# Nanobody edits against an Actinocatenispora SPOR domain-containing protein

Target, a SPOR domain-containing protein from Actinocatenispora: MTVVRGWWNGQDDPVRRQQVVIHERSGRWRVDHLGPRESYEYVSCADPRQADAEAARFLARGTGWRPLT

Starting nanobody: QVQLQESGGGLVQAGGSLRLSCAVSGSIDDIIKAGWYRQAPGKQREFVASIYDDVPPFYRDSVKGRFTISRDNAKNTVYLQMNSLKPEDTAVYYCNALVLLSESGGSVDYYWGQGTQVTVSS

Co-folded model of the target and the binder:
């Protein structure tokens, strides 16, 4: 998978650190949420618009988001 | 069936270096995230380093600047380069990986290795 866009919450502590990342490979999309306490969720998406929507849903769970790049 | 195999541990003098490897085998599509943890006798397991895709890795403060995590996706292998080793780095080092399985159309699970001993003498 290739990272298209991503965010992190600026926390250095691995217990509190969170990341939201949009991936693409061969027209297939995945949005990852690396949550607190090493939790992980993902959503497979059909297109980039759905990926943006799912990323926004994950971002709404937290604050202080910064671009990964 | 996914298995993680650590190697590269051993006995080294303080100031020395070791390179740990974690080979991931089985029917996998991707290693989503990988990490190294360590546990000294009588202590709780602690985070050392993690790598996720091409995002800059995270490190425990006490190893930052001395340890480097990396991965070789062609070999499904994760590395930990440990430089400037100190006696307090003595522990069993475990790798783990969050793996996307090839067989079930997107199943994801965590796997742990058996551990490799690192002993740093003064």
């Amino acid at each position: 998978m290739t990272v298209v866009r991503g965010w992190w919450n600026g926390q250095d502590d691995p217990v509190r650190r969170q990341q939201v990342v949009i991936h693409e490979r061969s027209g297939r999309w995945r949005v990852d949420h690396l949550g607190p306490r090493e939790s992980y969720e993902y959503v497979s998406c059909a297109d980039p618009r759905q990926a943006d929507a799912e990323a926004a849903r994950f971002l709404a769970r937290g604050t202080g988001w910064r671009p990964l790049t | 069936q996914v298995q993680l195999q650590e190697s590269g541990g051993g006995l080294v003098q303080a100031g020395g270096s070791l390179r740990l490897s974690c080979a991931v085998s089985g029917s996998i599509d991707d290693i989503i995230k990988a990490g190294w943890y360590r546990q000294a006798p009588g202590k709780q397991r602690e985070f050392v380093a993690s790598i996720y895709d091409d995002v800059p890795p995270f490190y425990r403060d006490s190893v930052k600047g001395r340890f480097t995590i990396s991965r070789d996706n062609a070999k499904n292998t994760v590395y930990l380069q440990m430089n400037s080793l100190k006696p307090e780095d003595t522990a069993v080092y475990y790798c783990n990986a969050l793996v996307l399985l090839s067989e079930s159309g997107g199943s994801v699970d965590y796997y742990w290795g058996q551990g490799t001993q690192v002993t740093v003498s003064s």

The site is a face of the target's strands, including V3, W8, V21, H23, R30, D32, L34, E38, Y40 and Y42, with neighboring loop residues such as P14, R17 and L68. The nanobody meets it with all three CDRs and framework residues Y37 and F47.

Every structure and outcome here is computed, and none is measured. Numbering is sequential along each chain, with no antibody scheme. Residues belong to the nanobody unless marked as the target's. Each mutant is built on, and compared with, the best design so far.

## Around target Y40, H23 and R17

Mutant 1, D29->I with L98->F, makes the modelled interaction weaker. Originally L98 rests against target Y40 and D29 only grazes target R25. The mutant cannot be placed reliably, so the cause is unclear.

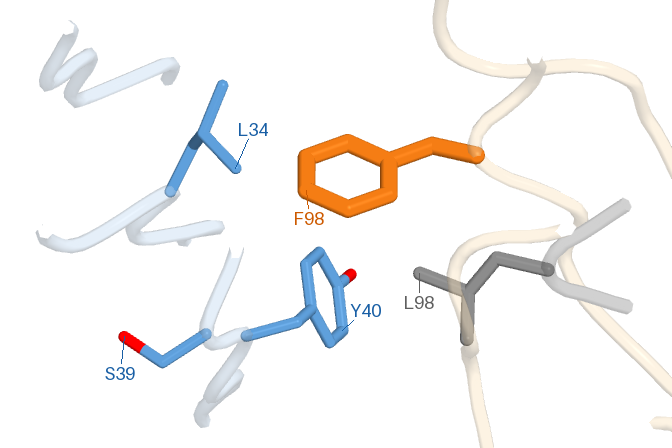
L98->F near target L34, S39 and Y40, with the old side chain gray, the new one orange and target residues blue. Each close-up shows one of several predicted models, with close polar atoms joined by dashes; the text counts only contacts that most of the models share.

Mutant 2 combines D54->F and L98->Y and is computed to be about neutral. F54 lies against target V3 and H23, where aspartate hardly reached V3. Y98 keeps the contact with target Y40, so a ring can fit here, though V108 loses its own contact with that tyrosine. The starting design stays.

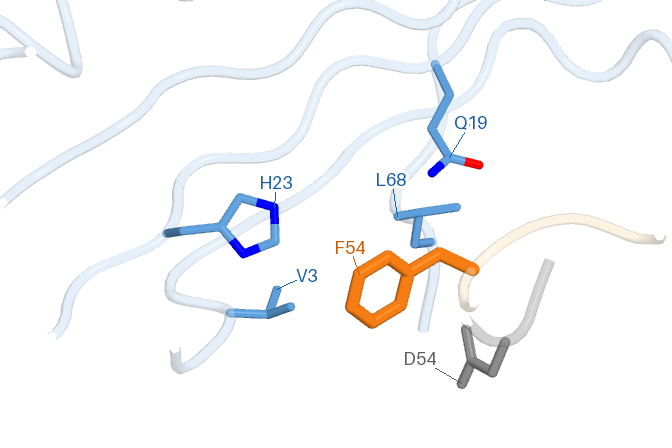
D54->F near target V3, H23 and L68, with the old binder laid onto the new pose.

With D30->Y, S50->A, F58->M and L100->S, mutant 3 leaves the modelled interaction much as it was. The nanobody shifts, and M58 trades target W8 for the D12–P14 loop. Y30 reaches target H23 and S100 hydrogen-bonds to target R30, but G106 loses its backbone bond to target Y42. Gains and losses may cancel, and nothing is kept.

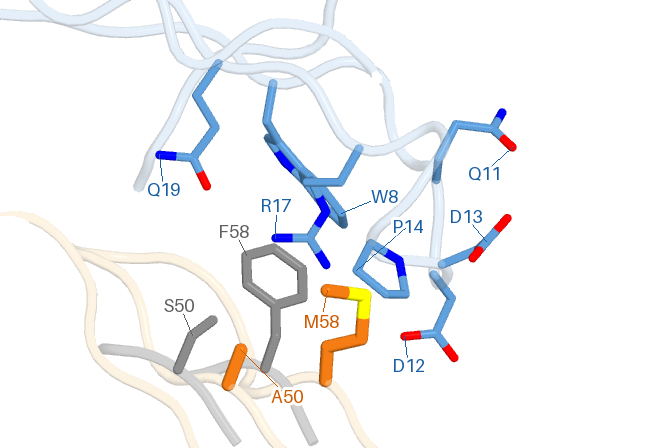
F58->M and S50->A near target W8, D12, P14 and R17.

## CDR3 and target E38–Y42

In mutant 4, G106->K and Y110->V, the modelled interaction gets weaker. Both original residues make hydrogen bonds, the G106 backbone to target Y42 and Y110 to the backbone of target E38. Valine has no hydroxyl to offer, but with no dependable pose neither edit can be singled out.

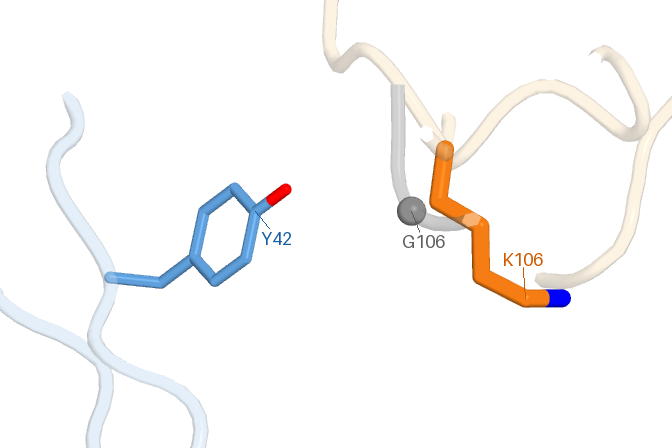
G106->K beside target Y42.

Mutant 5, L100->F with Y110->H, brings no clear computed change and is not kept. F100 settles against target R30 and Y42, whereas leucine only brushed R30. H110 loses the bond to target E38, possibly offsetting that gain.

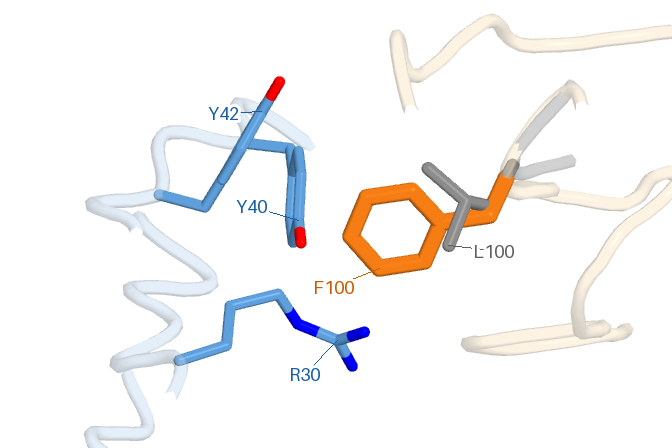
L100->F near target R30, Y40 and Y42.

## Target V3, H23, R30 and Y42

The edits of mutant 6, D53->P, D54->N and Y110->F, are computed to be unfavorable. No trustworthy pose emerges. Proline lacks the carboxylate of D53, which hydrogen-bonds to target H23, and phenylalanine lacks the Y110 hydroxyl, so lost polar contacts are a plausible cause.

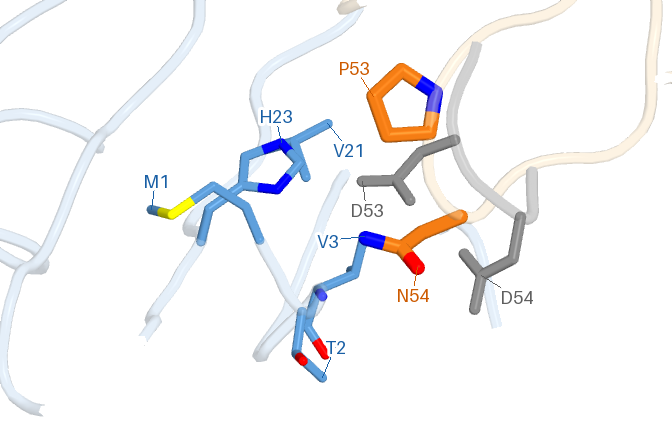
D53->P and D54->N near target V3 and H23, with the mutant laid onto the earlier pose.

Mutant 7 carries I32->E, D54->Y, L98->F and L100->V, and its modelled interaction is weaker. Glutamate puts a charge where I32 leaned on target Y40, which may be costly. The mutant's placement is too uncertain to confirm this.

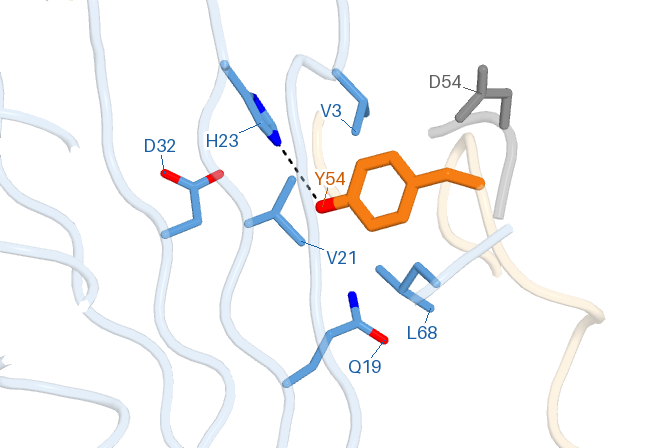
D54->Y near target V3, H23, D32 and L68.

L100->F, S104->R and G106->T make the modelled interaction stronger in mutant 8, which becomes the best design so far. F100 again covers target R30 and Y42, and a flat ring suits both arginine and tyrosine. T106 preserves the backbone bond to target Y42, while R104 finds no lasting partner. Unlike mutant 5, this one retains Y110. F100 is the visible gain, although its effect is not isolated.

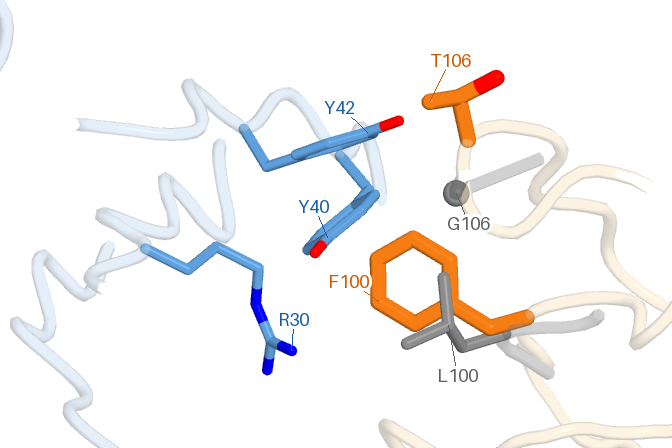
L100->F and G106->T near target R30, Y40 and Y42.

## CDR2 and target V21–L34

Mutant 9, Y52->H with S107->A, is computed to be unfavorable. H52 stays against target V21 and L34 and hydrogen-bonds to target Q19 and D32, but loses the tyrosine's contact with target H23. D53 leaves target V3 and gains a salt bridge to target R30, while coming close to the like charge of target D32. That rearrangement may be the cost, since position 107 has no steady contact in either form.

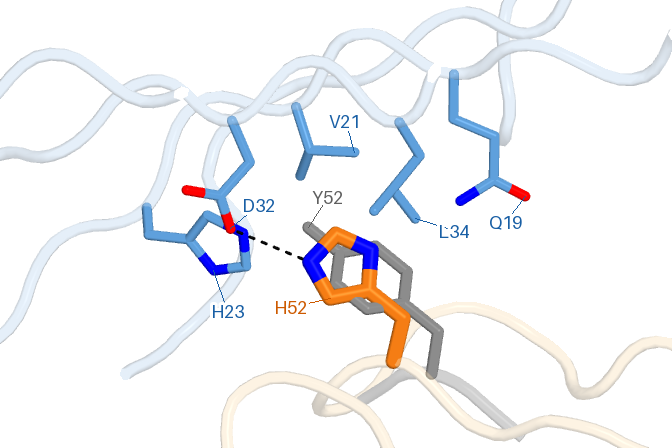
Y52->H among target Q19, V21, H23, D32 and L34.

For mutant 10, D29->S, D30->E, Y52->L and P56->R, the modelled interaction gets stronger, and all four edits carry forward. L52 gives up hydrogen bonds to target H23 and D32 but remains on hydrophobic V21 and L34 of the target. The longer E30 reaches target M1 and forms a salt bridge with target R30. R56 lies against target W8, a good partner for a cation, and S29 stays clear. These gains appear to outweigh the lost bonds, including that of Y110 to target E38.

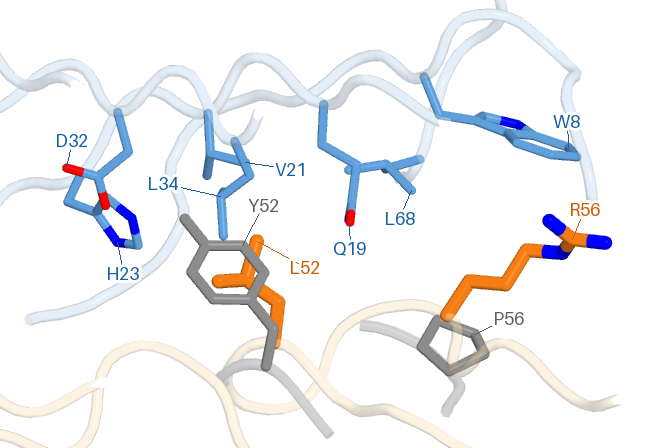
Y52->L and P56->R near target W8, V21, H23 and L34.

## The aromatic contacts and target L68

Mutant 11 introduces I32->H, L52->Y, F58->Q and F100->W, and the modelled interaction becomes much weaker. No reliable pose remains. Tyrosine has already fitted at 52, so suspicion falls more on the other edits. Glutamine, for example, removes the F58 ring from target W8, R17, Q19 and L68.

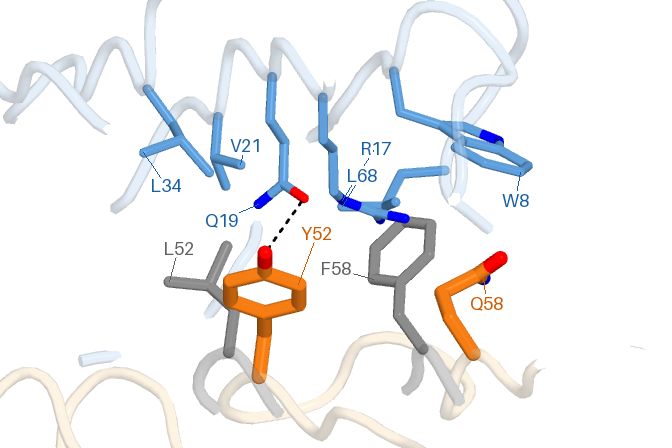
F58->Q and L52->Y near target W8, R17, V21 and L34.

V55->K and Y110->T, in mutant 12, are computed to be strongly unfavorable. V55 sits between target V3 and L68, a greasy spot likely to resist a charge. Threonine may also be too short to replace Y110 against target E38. The pose is uncertain, so both explanations are tentative.

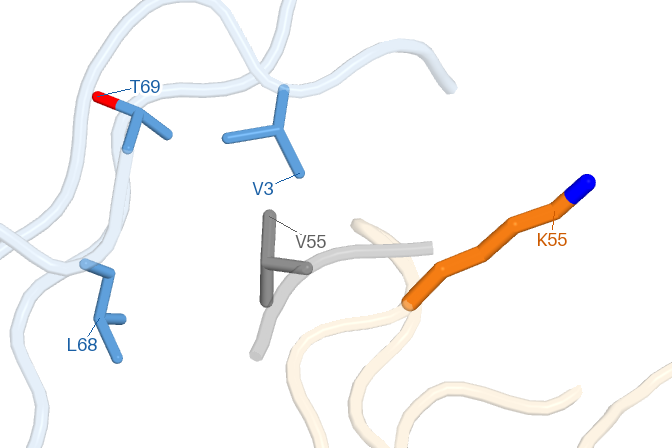
V55->K near target V3, L68 and T69, with the mutant laid onto the earlier pose.

Mutant 13, with S50->E, L52->W, F58->L and L98->V, has a far weaker modelled interaction. E50 gains a salt bridge to target R17, and W52 spreads onto target V3 and H23. However, the nanobody shifts: E30 loses target M1 and R30, I32 leaves target Y40, and L58 no longer rests on target R17 or Q19. The new contacts seem to come at the expense of the CDR1 fit.

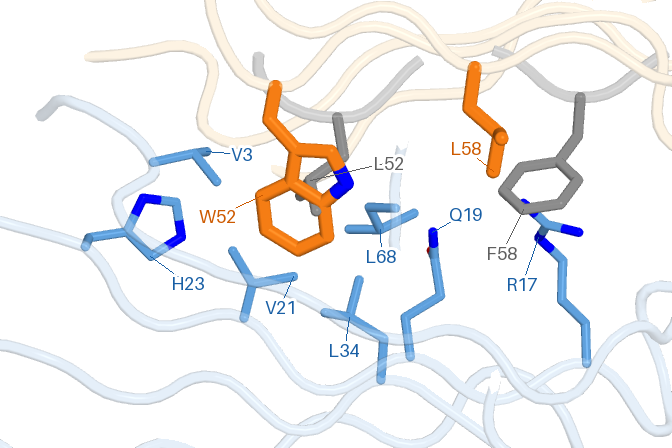
L52->W and F58->L near target V3, R17, V21, H23 and L34.

## Around target R30 and E38

The computed effect of mutant 14, E30->R, F58->L and N96->D, is very unfavorable. Arginine replaces the salt-bridge partner of target R30 with a like charge, aspartate adds an acid near target E38, and the F58 ring is gone. Repulsion is plausible, but there is no credible pose in which to check it.

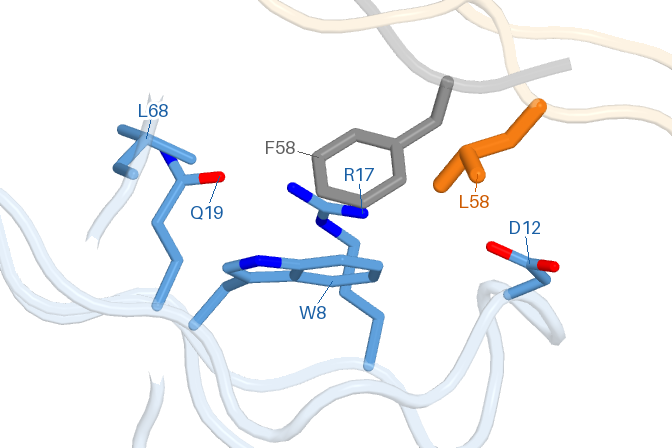
F58->L near target W8, R17, Q19 and L68.

Mutant 15 makes the edits F100->L, G105->S and Y110->H, and the modelled interaction weakens sharply. L100 only skims target R30 and Y42, S105 adds little, and H110 leaves target E38. As the pose shifts, Y37 loses its hydrogen bond to target E38 and L52 loses target L34. H110 was tolerated alongside F100 in mutant 5, suggesting that losing both large rings is harder to absorb.

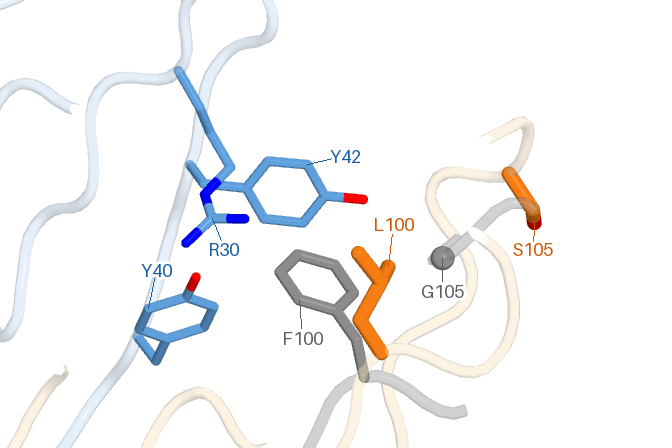
F100->L and G105->S near target R30, Y40 and Y42.

## Target V3, L68 and W8

With I32->V and V55->L, mutant 16 strengthens the modelled interaction and becomes the best design so far. L55 keeps target V3 and L68 and extends to target V21, probably filling this hydrophobic patch better. V32 touches target Y40 only lightly, while V108 regains target Y42. D61 also moves away from the like charge of target D12. The two edits are not tested separately.

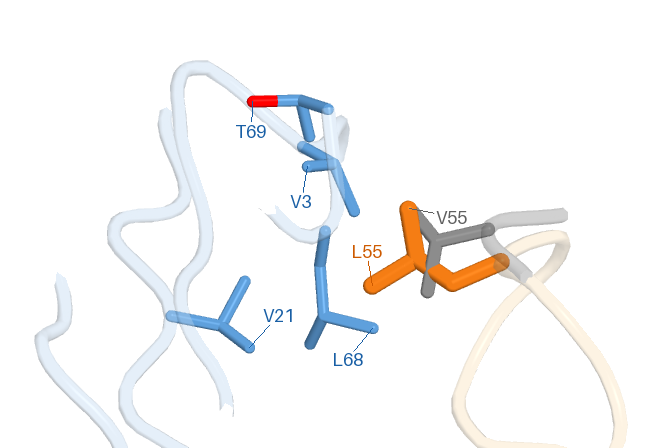
V55->L among target V3, V21, L68 and T69.

Mutant 17, R56->H, F58->Y and V108->T, is computed to be highly unfavorable. Positions 56 and 58 both leave target W8, with H56 moving to target L68 and Y58 to target D12, P14 and L34 while keeping R17. Polar T108 loses valine's contacts with target Y40 and Y42. Uncovering these aromatic residues likely explains the decline.

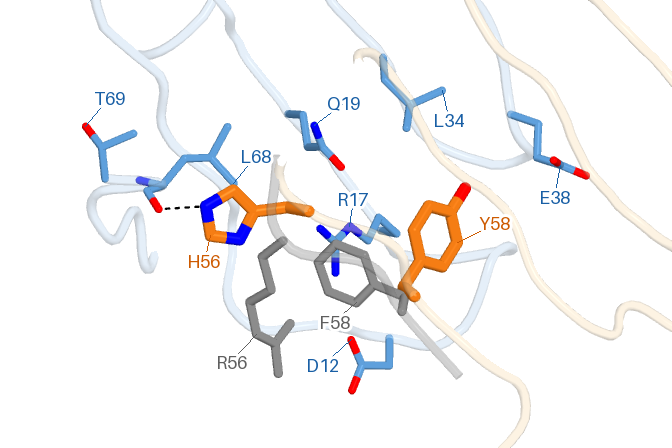
F58->Y and R56->H near target D12, R17, L34 and L68.

## What this target wants

The overall best is mutant 16, which accumulates the edits of mutants 8, 10 and 16. Its modelled interaction is far stronger than the starting design's, and its predicted interface is confident.

Final nanobody: QVQLQESGGGLVQAGGSLRLSCAVSGSISEIVKAGWYRQAPGKQREFVASILDDLRPFYRDSVKGRFTISRDNAKNTVYLQMNSLKPEDTAVYYCNALVFLSERGTSVDYYWGQGTQVTVSS

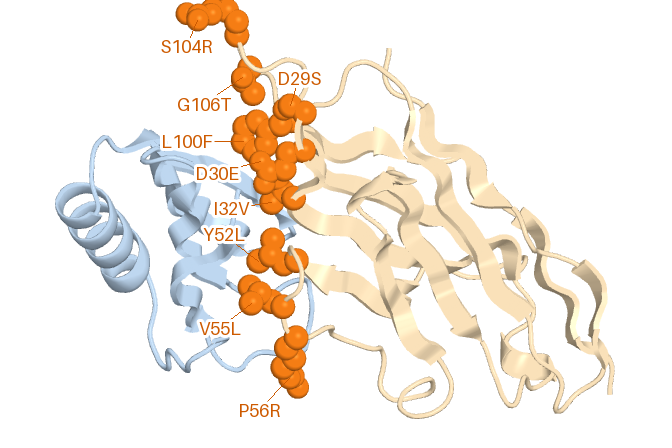
The whole final complex, with the target pale blue, the nanobody pale orange and side chains that differ from the start as orange spheres.

The predictions favor hydrophobic coverage at both ends of the site. In CDR2, that means leucines at 52 and 55 over the target's V3, V21, L34 and L68 patch, with R56 and F58 on target W8. In CDR3, it means L98, F100 and V108 around target Y40 and Y42, with the F100 ring also on target R30.

The favored polar contacts are E30 with target R30, D53 with target H23, and K33, Y37 and Y110 with target E38. Framework F47 rests on target P14.

Most edits are tested in groups, so the warnings are inferences. The predictions discourage a charge at 55, a positive residue at 30, a polar residue at 108 and shrinking 100 and 110 together. No mutant replacing F58 or Y110 improves the modelled interaction. Added contacts, even salt bridges, are not enough when the nanobody gives up its existing fit to make them.